# Shaping a nanobody against V-type ATP synthase subunit F

The target is subunit F of the V-type ATP synthase from a Cloacimonadota bacterium.

Target sequence: MRGKIAAIGEQDIIEPLKMVGVDIYPVTQTNVKEILLSIVNKGYSVVLIGEDSIEGIEELFLKLSLKPMPSIIPIPGKGKSKGFAYKRLREIIKKAVGTDILKEEQ

The binder is a nanobody of 125 residues, numbered sequentially along its chain rather than by an antibody scheme.

Starting binder: QVQLVESGGGSVQAGGSLRLSCVASGDTPSIFTAGWFRQAPGKEREGVAALLWTTGITYYADSVKGRFTVSLDNAKNTVYLQMNSLKPEDTALYYCAANMRGRILQGGHGIPAYWGQGTQVTVSA

A model of the two together, with the target as the first chain:
Amino acid sequence: MRGKIAAIGEQDIIEPLKMVGVDIYPVTQTNVKEILLSIVNKGYSVVLIGEDSIEGIEELFLKLSLKPMPSIIPIPGKGKSKGFAYKRLREIIKKAVGTDILKEEQ
Amino acid sequence: QVQLVESGGGSVQAGGSLRLSCVASGDTPSIFTAGWFRQAPGKEREGVAALLWTTGITYYADSVKGRFTVSLDNAKNTVYLQMNSLKPEDTALYYCAANMRGRILQGGHGIPAYWGQGTQVTVSA
Repeated sequence: MRGKIAAIGEQDIIEPLKMVGVDIYPVTQTNVKEILLSIVNKGYSVVLIGEDSIEGIEELFLKLSLKPMPSIIPIPGKGKSKGFAYKRLREIIKKAVGTDILKEEQ
Repeated sequence: QVQLVESGGGSVQAGGSLRLSCVASGDTPSIFTAGWFRQAPGKEREGVAALLWTTGITYYADSVKGRFTVSLDNAKNTVYLQMNSLKPEDTALYYCAANMRGRILQGGHGIPAYWGQGTQVTVSA
């Protein structure tokens, strides 16, 4: 099994990703920093993070972005995720890791 | 898409200063982060400094903190790296990189970021 994907964000935004094999980590503004720090050492190759969850931890986000692993990818937040399509997420993941590790679309 | 063009590299003695520029063109309103990376011969590419395009919040690698400053001129779509108190170990090819919204800046693995072609910095003892 090559590489694992984690998602950090508000539960209703990231919960659907569980169906395609993504490990989900629901967070609030009070625990997002702790959760992010704990998962970057768990061997994930990709960590998806909601843009709204980056607010308040911008320096940590930038610090981790300068490291080669894991790949930390911002995804649309709560106000914009209503129209966020599964196909769009699949495209983002494919570009991030050079392969499609999500389940098939249909 | 986005094109990035670096300039400002050159040779300088230890203790000297240089300012690198990275001019972005194309879909610049979509840029989420920008940053500088460097690669010395025989070494892995490493992150030097980064900023969030909209807020201006910055982060620096420990090896350059206090000596380097990354900044953005929004009017010119230009990211700068001011390098002071340069050391021979700062010798490297310096790259500007940018990630669009929906992606993050990567330290060289697997994520398509837009990259410049690099500008050489050489610091002599």

The site spans a helical face of the target, where hydrophobic F61, L62 and L66 lie among charged residues, and a neighboring strand carrying I73 and P74. All structures and binding effects here are computed, not observed.

Each candidate makes substitutions in the template, the best design so far. Residues belong to the binder unless marked as the target's.

## 1. G102V

G102, in CDR3, lightly brushes target E51, P74 and I92. Is G102V harmful or helpful?

Result: Very harmful, by prediction, so the template stays.

The candidate cannot be placed on the target with confidence. Valine may be too bulky here, or the loop may need a backbone shape that glycine adopts more easily.

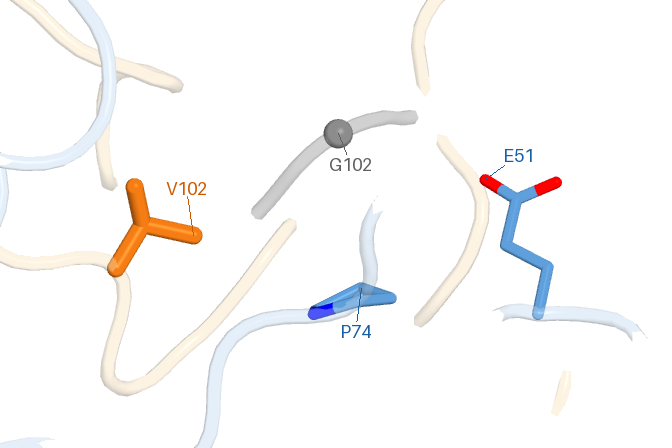
G102V laid onto the template's pose near target E51 and P74, with the old side chain gray, the new one orange and target residues blue. Each close-up shows one of several predicted models, with close polar atoms joined by dashes; the text counts only contacts that most of the models share.

## 2. G107V

G107, also in CDR3, has no lasting contact with the target. Would G107V hurt binding?

Result: No, likely no real effect. The substitution is dropped.

The binder repositions and valine rests against target A96, but this small hydrophobic contact seems to bring no net benefit.

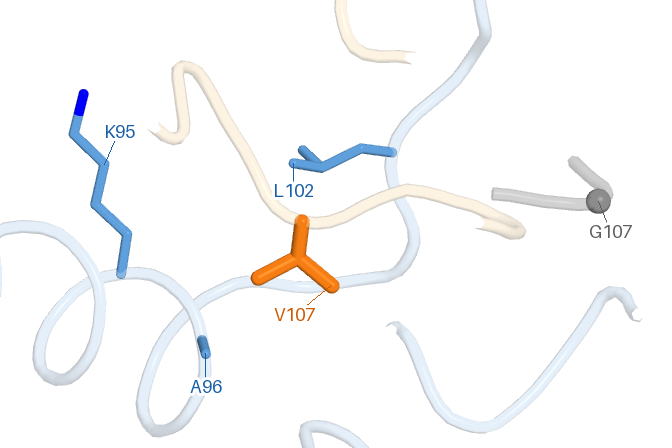
G107V near target K95, A96 and L102, with the old binder laid onto the new pose.

## 3. I111E

I111 in CDR3 only grazes target S71. Does I111E leave binding unchanged?

Result: Yes, it is predicted to be about the same, and the template stays.

The binder moves, and glutamate finds no steady partner. Probably little is lost because isoleucine contributed little.

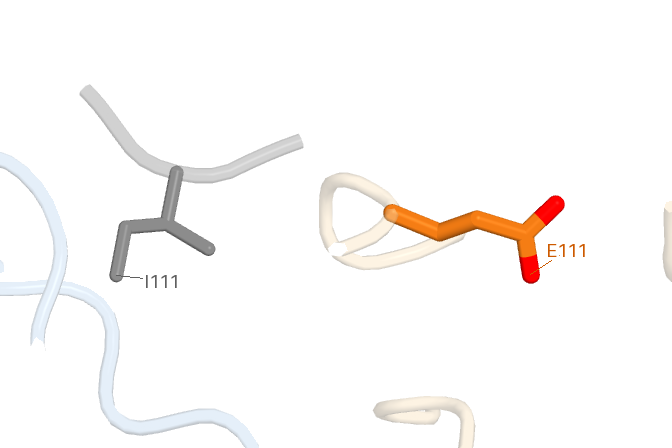
I111E, with the old binder laid onto the new pose and no target residue close enough to draw.

## 4. Y59G

Y59 in CDR2 lies against target L62, K63 and L66. Would the Y59G candidate bind better or worse than the template?

Result: Better, by prediction. It becomes the template.

Glycine only skims target L62 and L66, and the binder resettles. F37 and A50 lose their packing against target L66, but G47 gains a backbone-to-backbone hydrogen bond with it, and D62 forms a salt bridge with target K63. The large ring may have been obstructing this arrangement.

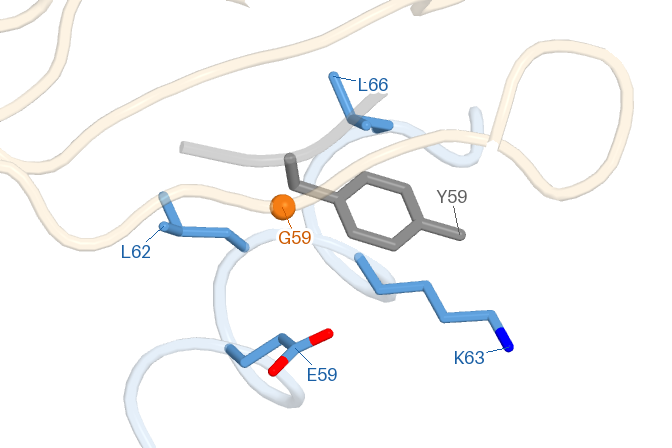
Y59G beside target E59, L62, K63 and L66.

## 5. Q106G

Q106 in CDR3 makes no consistent target contact. Is Q106G harmful or helpful?

Result: Neither, the prediction suggests. It is not kept.

In an altered pose, glycine grazes target I92. I111 gains target A96 while I104 loses target I73, changes that may cancel.

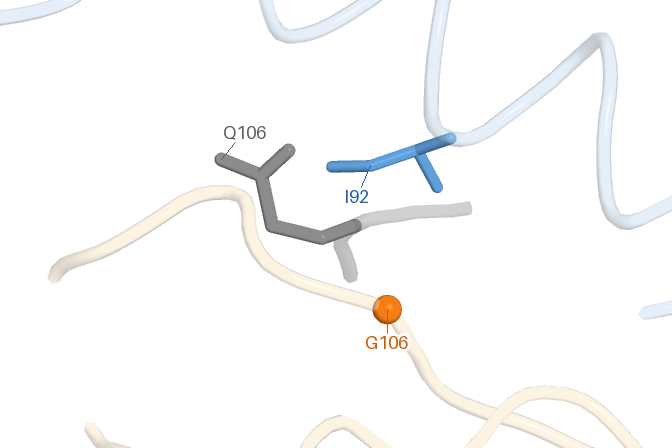
Q106G near target I92, with the old binder laid onto the new pose.

## 6. T58A and G59A

In CDR2, T58 brushes target E59 and L62, and G59 brushes target L62 and L66. Would two alanines hurt binding?

Result: No, little change is expected. The template stays.

The binder adjusts, with A58 keeping the same faint contacts and A59 nestling against target L62 and K63. Position 59 seems to have room for a methyl group, at least in this pair.

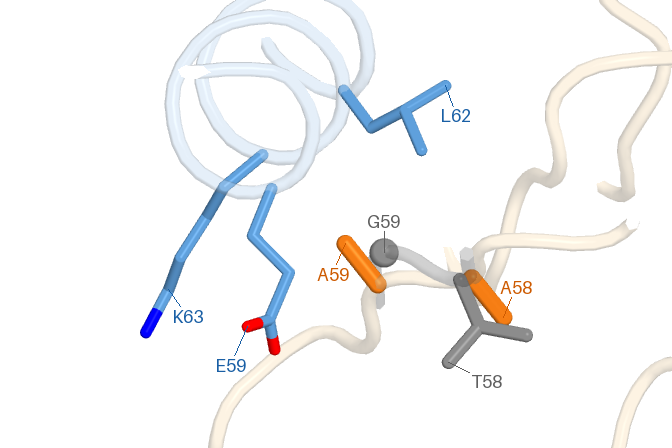
T58A and G59A beside target E59, L62 and K63.

## 7. L51I

L51 in CDR2 has only a glancing contact with target L62. Does L51I leave binding unchanged?

Result: Yes, essentially, in the prediction. Leucine stays.

Isoleucine makes the same slight contact. Exchanging similar side chains probably matters little where they scarcely reach the target.

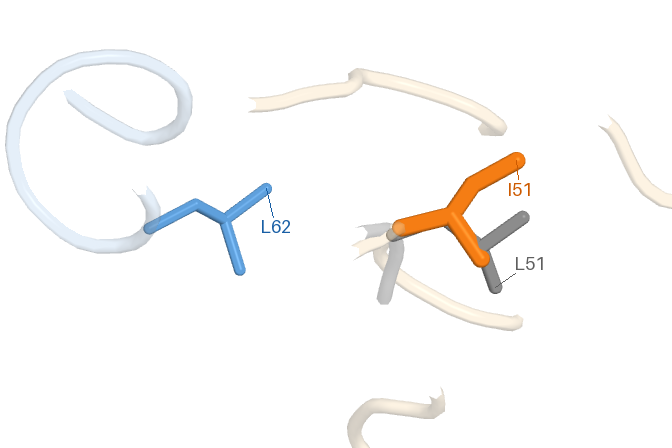
L51I beside target L62.

## 8. N99Q and I111E

Neither N99 nor I111, both in CDR3, holds a steady target contact in this template. Would the double substitution bind better or worse?

Result: Better, as modelled. Both substitutions enter the template.

The binder shifts, setting Q99 against target P74 and E111 against target K95. G102 gains a backbone-to-backbone hydrogen bond with target P74, and F32 reaches target E51, although R101 comes near the like-charged target K80.

Glutamine's extra length and glutamate's attraction to lysine could both help. I111E alone was neutral on an earlier template, so the credit cannot be divided.

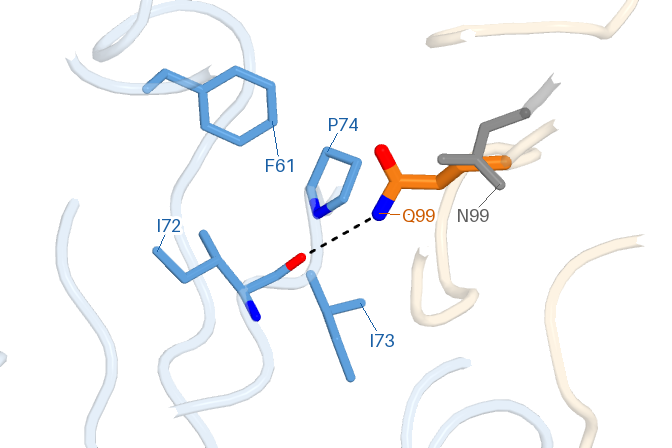
N99Q beside target F61, I72, I73 and P74.

## 9. L52V

L52 in CDR2 presses against target E58, F61 and L62. Is L52V harmful or helpful?

Result: Harmful, according to the prediction. Leucine stays.

Valine keeps target E58 and L62 but loses target F61, presumably because it is shorter. As the binder moves, G102 trades its hydrogen bond with target P74 for one with target E51, and K65 loses a salt bridge with target E59.

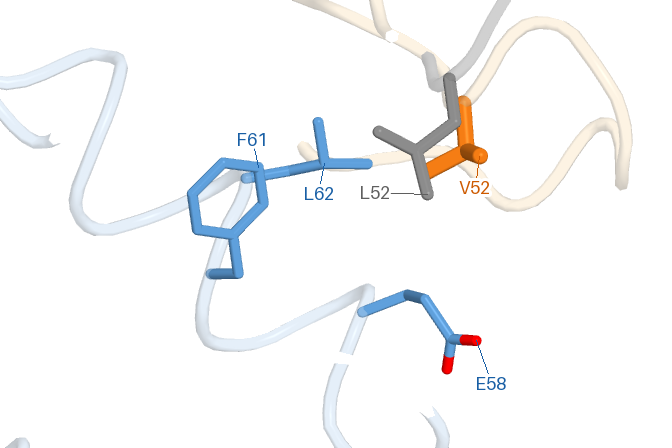
L52V beside target E58, F61 and L62.

## 10. T33M and Q106L

T33 in CDR1 grazes target F61 and L62. Q106 now rests on target P68 and hydrogen-bonds to the backbone of target K67. Would T33M with Q106L hurt binding?

Result: Yes, the pair is predicted to hurt and is dropped.

Methionine packs against target F61 and L62, but leucine, whose side chain cannot hydrogen-bond, loses contact. H109 gains a hydrogen bond to the backbone of target P68, while G102 loses its bond to target P74. Either substitution could be responsible.

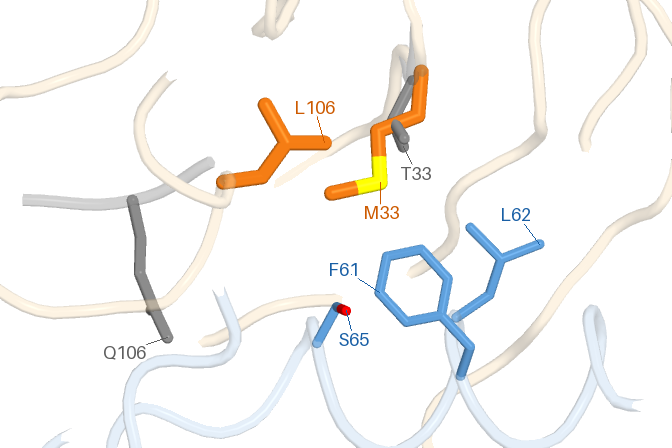
T33M and Q106L, with target F61, L62 and S65 drawn and the old binder laid onto the new pose.

## 11. F32W and L105I

F32 in CDR1 sits against target E51, I54, F61 and P74, while L105 in CDR3 meets target S65. Does F32W with L105I leave binding unchanged?

Result: No, predicted binding goes down. The template stays.

Tryptophan loses target I54, and isoleucine makes no steady contact. In the new pose, L52 trades target F61 for I54, and G102 again switches its hydrogen bond from target P74 to E51. The larger ring may crowd the site, though its effect is not isolated.

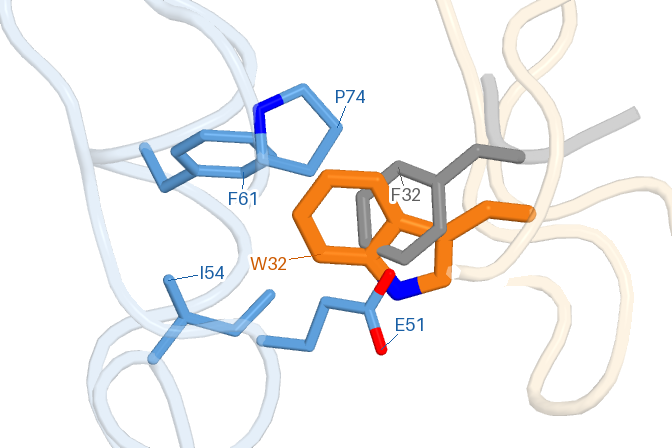
F32W beside target E51, I54, F61 and P74.

## 12. Q99Y

Q99 lies against target P74. Would the Q99Y candidate bind better or worse than the template?

Result: Worse, by prediction. Glutamine stays.

Tyrosine finds no stable contact, and the displaced binder loses both L52's packing with target F61 and G102's bond to target P74. A rigid ring may fit poorly where a slender, flexible chain can reach.

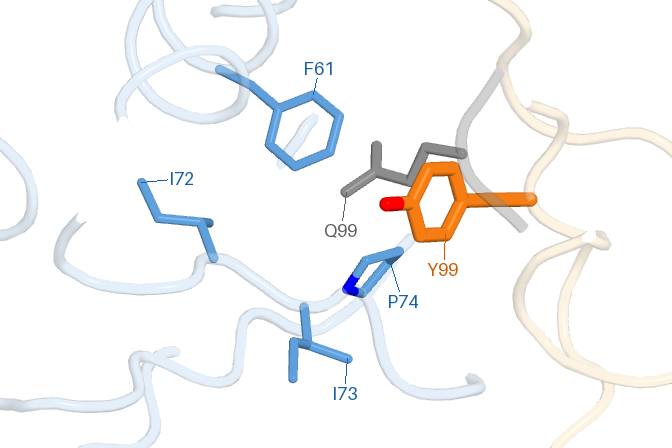
Q99Y beside target F61, I72, I73 and P74.

## 13. T33V and G107Y

T33 lightly touches target F61 and L62, and G107 now skims target S71. Is T33V with G107Y harmful or helpful?

Result: Strongly harmful, as computed. Neither is kept.

Valine meets target L62 and tyrosine lies against target K67 and P68, but the binder shifts and both F32 and L52 lose target F61. Tyrosine's bulk may pry the binder out of place, though valine could share the blame.

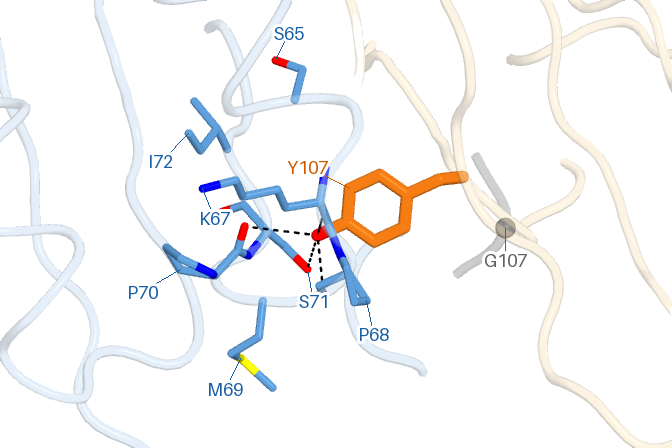
G107Y near target S65, K67, P68 and S71, with the old binder laid onto the new pose.

## 14. T33M

T33 still just brushes target F61 and L62. Would T33M on its own hurt binding?

Result: Yes, it is predicted to hurt. Threonine stays.

Methionine reaches target F61, L62 and S65, but the binder moves. Although I104 gains target I92 and K95, Q99, L105 and Q106 lose their packing against target P74, S65 and P68, respectively. The longer side chain seems to displace CDR3, and it could account for the loss in candidate 10.

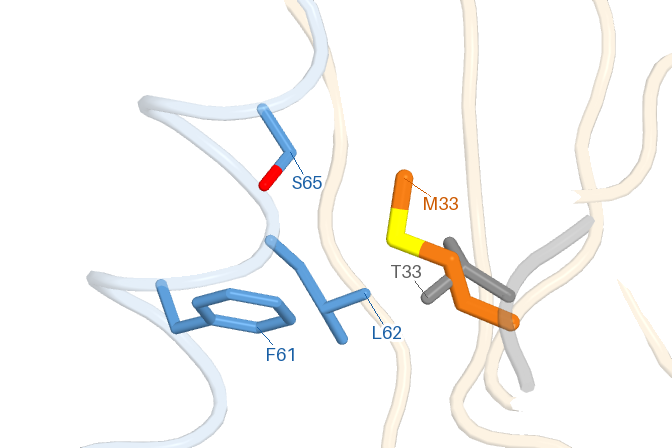
T33M beside target F61, L62 and S65.

## 15. R101L

R101 in CDR3 packs against target E51 and forms a salt bridge with it, while lying near the positive target K80. Does R101L leave binding unchanged?

Result: No, predicted binding goes up. This candidate becomes the template.

Leucine keeps the packing with target E51 and adds target P74 and P76. Hydrophobic contact with the prolines, together with relief from charge repulsion, plausibly outweighs the lost salt bridge.

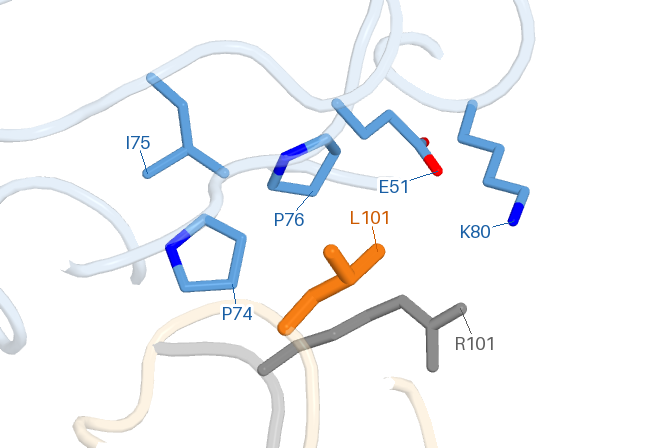
R101L beside target E51, P74, I75, P76 and K80.

## 16. F32D and E111Q

F32 lies against target E51, I54, F61 and P74. E111 rests on target K95 and forms salt bridges with it and target R88. Would F32D with E111Q bind better or worse than the template?

Result: Far worse, by prediction. Both are dropped.

Neither new residue holds a steady contact, and the shifted binder also loses packing at F37, L52 and Q99. Aspartate puts a negative charge by a largely hydrophobic patch and target E51, while neutral glutamine cannot form salt bridges. Both probably cost something, in unknown shares.

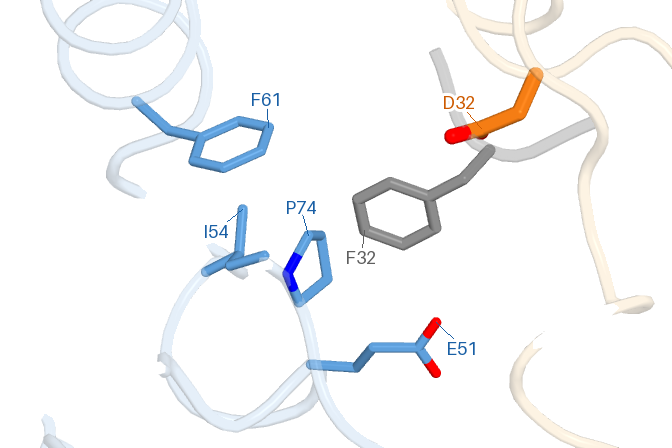
F32D beside target E51, I54, F61 and P74.

## What this target wants

The best design is candidate 15, carrying Y59G, N99Q, R101L and I111E. It is predicted to bind far better than the starting binder, with moderate confidence in the modelled interface.

Final binder: QVQLVESGGGSVQAGGSLRLSCVASGDTPSIFTAGWFRQAPGKEREGVAALLWTTGITGYADSVKGRFTVSLDNAKNTVYLQMNSLKPEDTALYYCAAQMLGRILQGGHGEPAYWGQGTQVTVSA

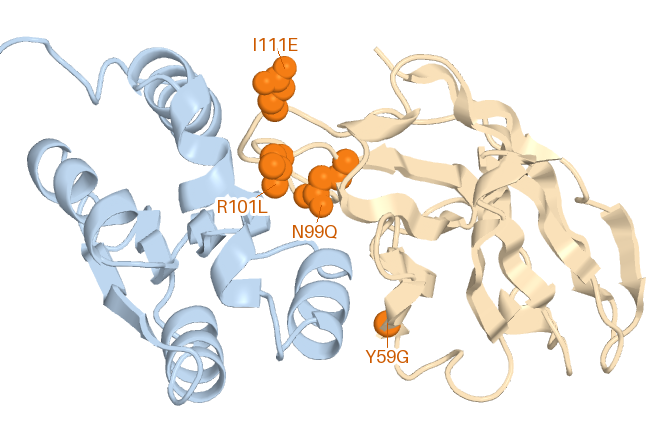
The final complex, with the target pale blue, the binder pale orange and side chains that differ from the start as orange spheres.

On the helical face, the predictions favor hydrophobic side chains that fit: F32 and L52 against target F61, with F37 and A50 against target L66. Small residues suit positions 33 and 59, and D62 and K65 pair with target K63 and E59.

Around target P74, they favor a slender Q99, a hydrophobic L101 and glycine at 102, whose backbone hydrogen-bonds to the target. An acidic residue at 111 complements target R88 and K95, though its benefit appears only alongside N99Q.

The predictions argue against bulk at 33, 59, 99 and 102, a shorter side chain at 52, and a positive charge at 101. Replacing F32 also fares poorly, though it is tested only in pairs. A new contact is of little use if making it pulls the binder away from target F61 or P74.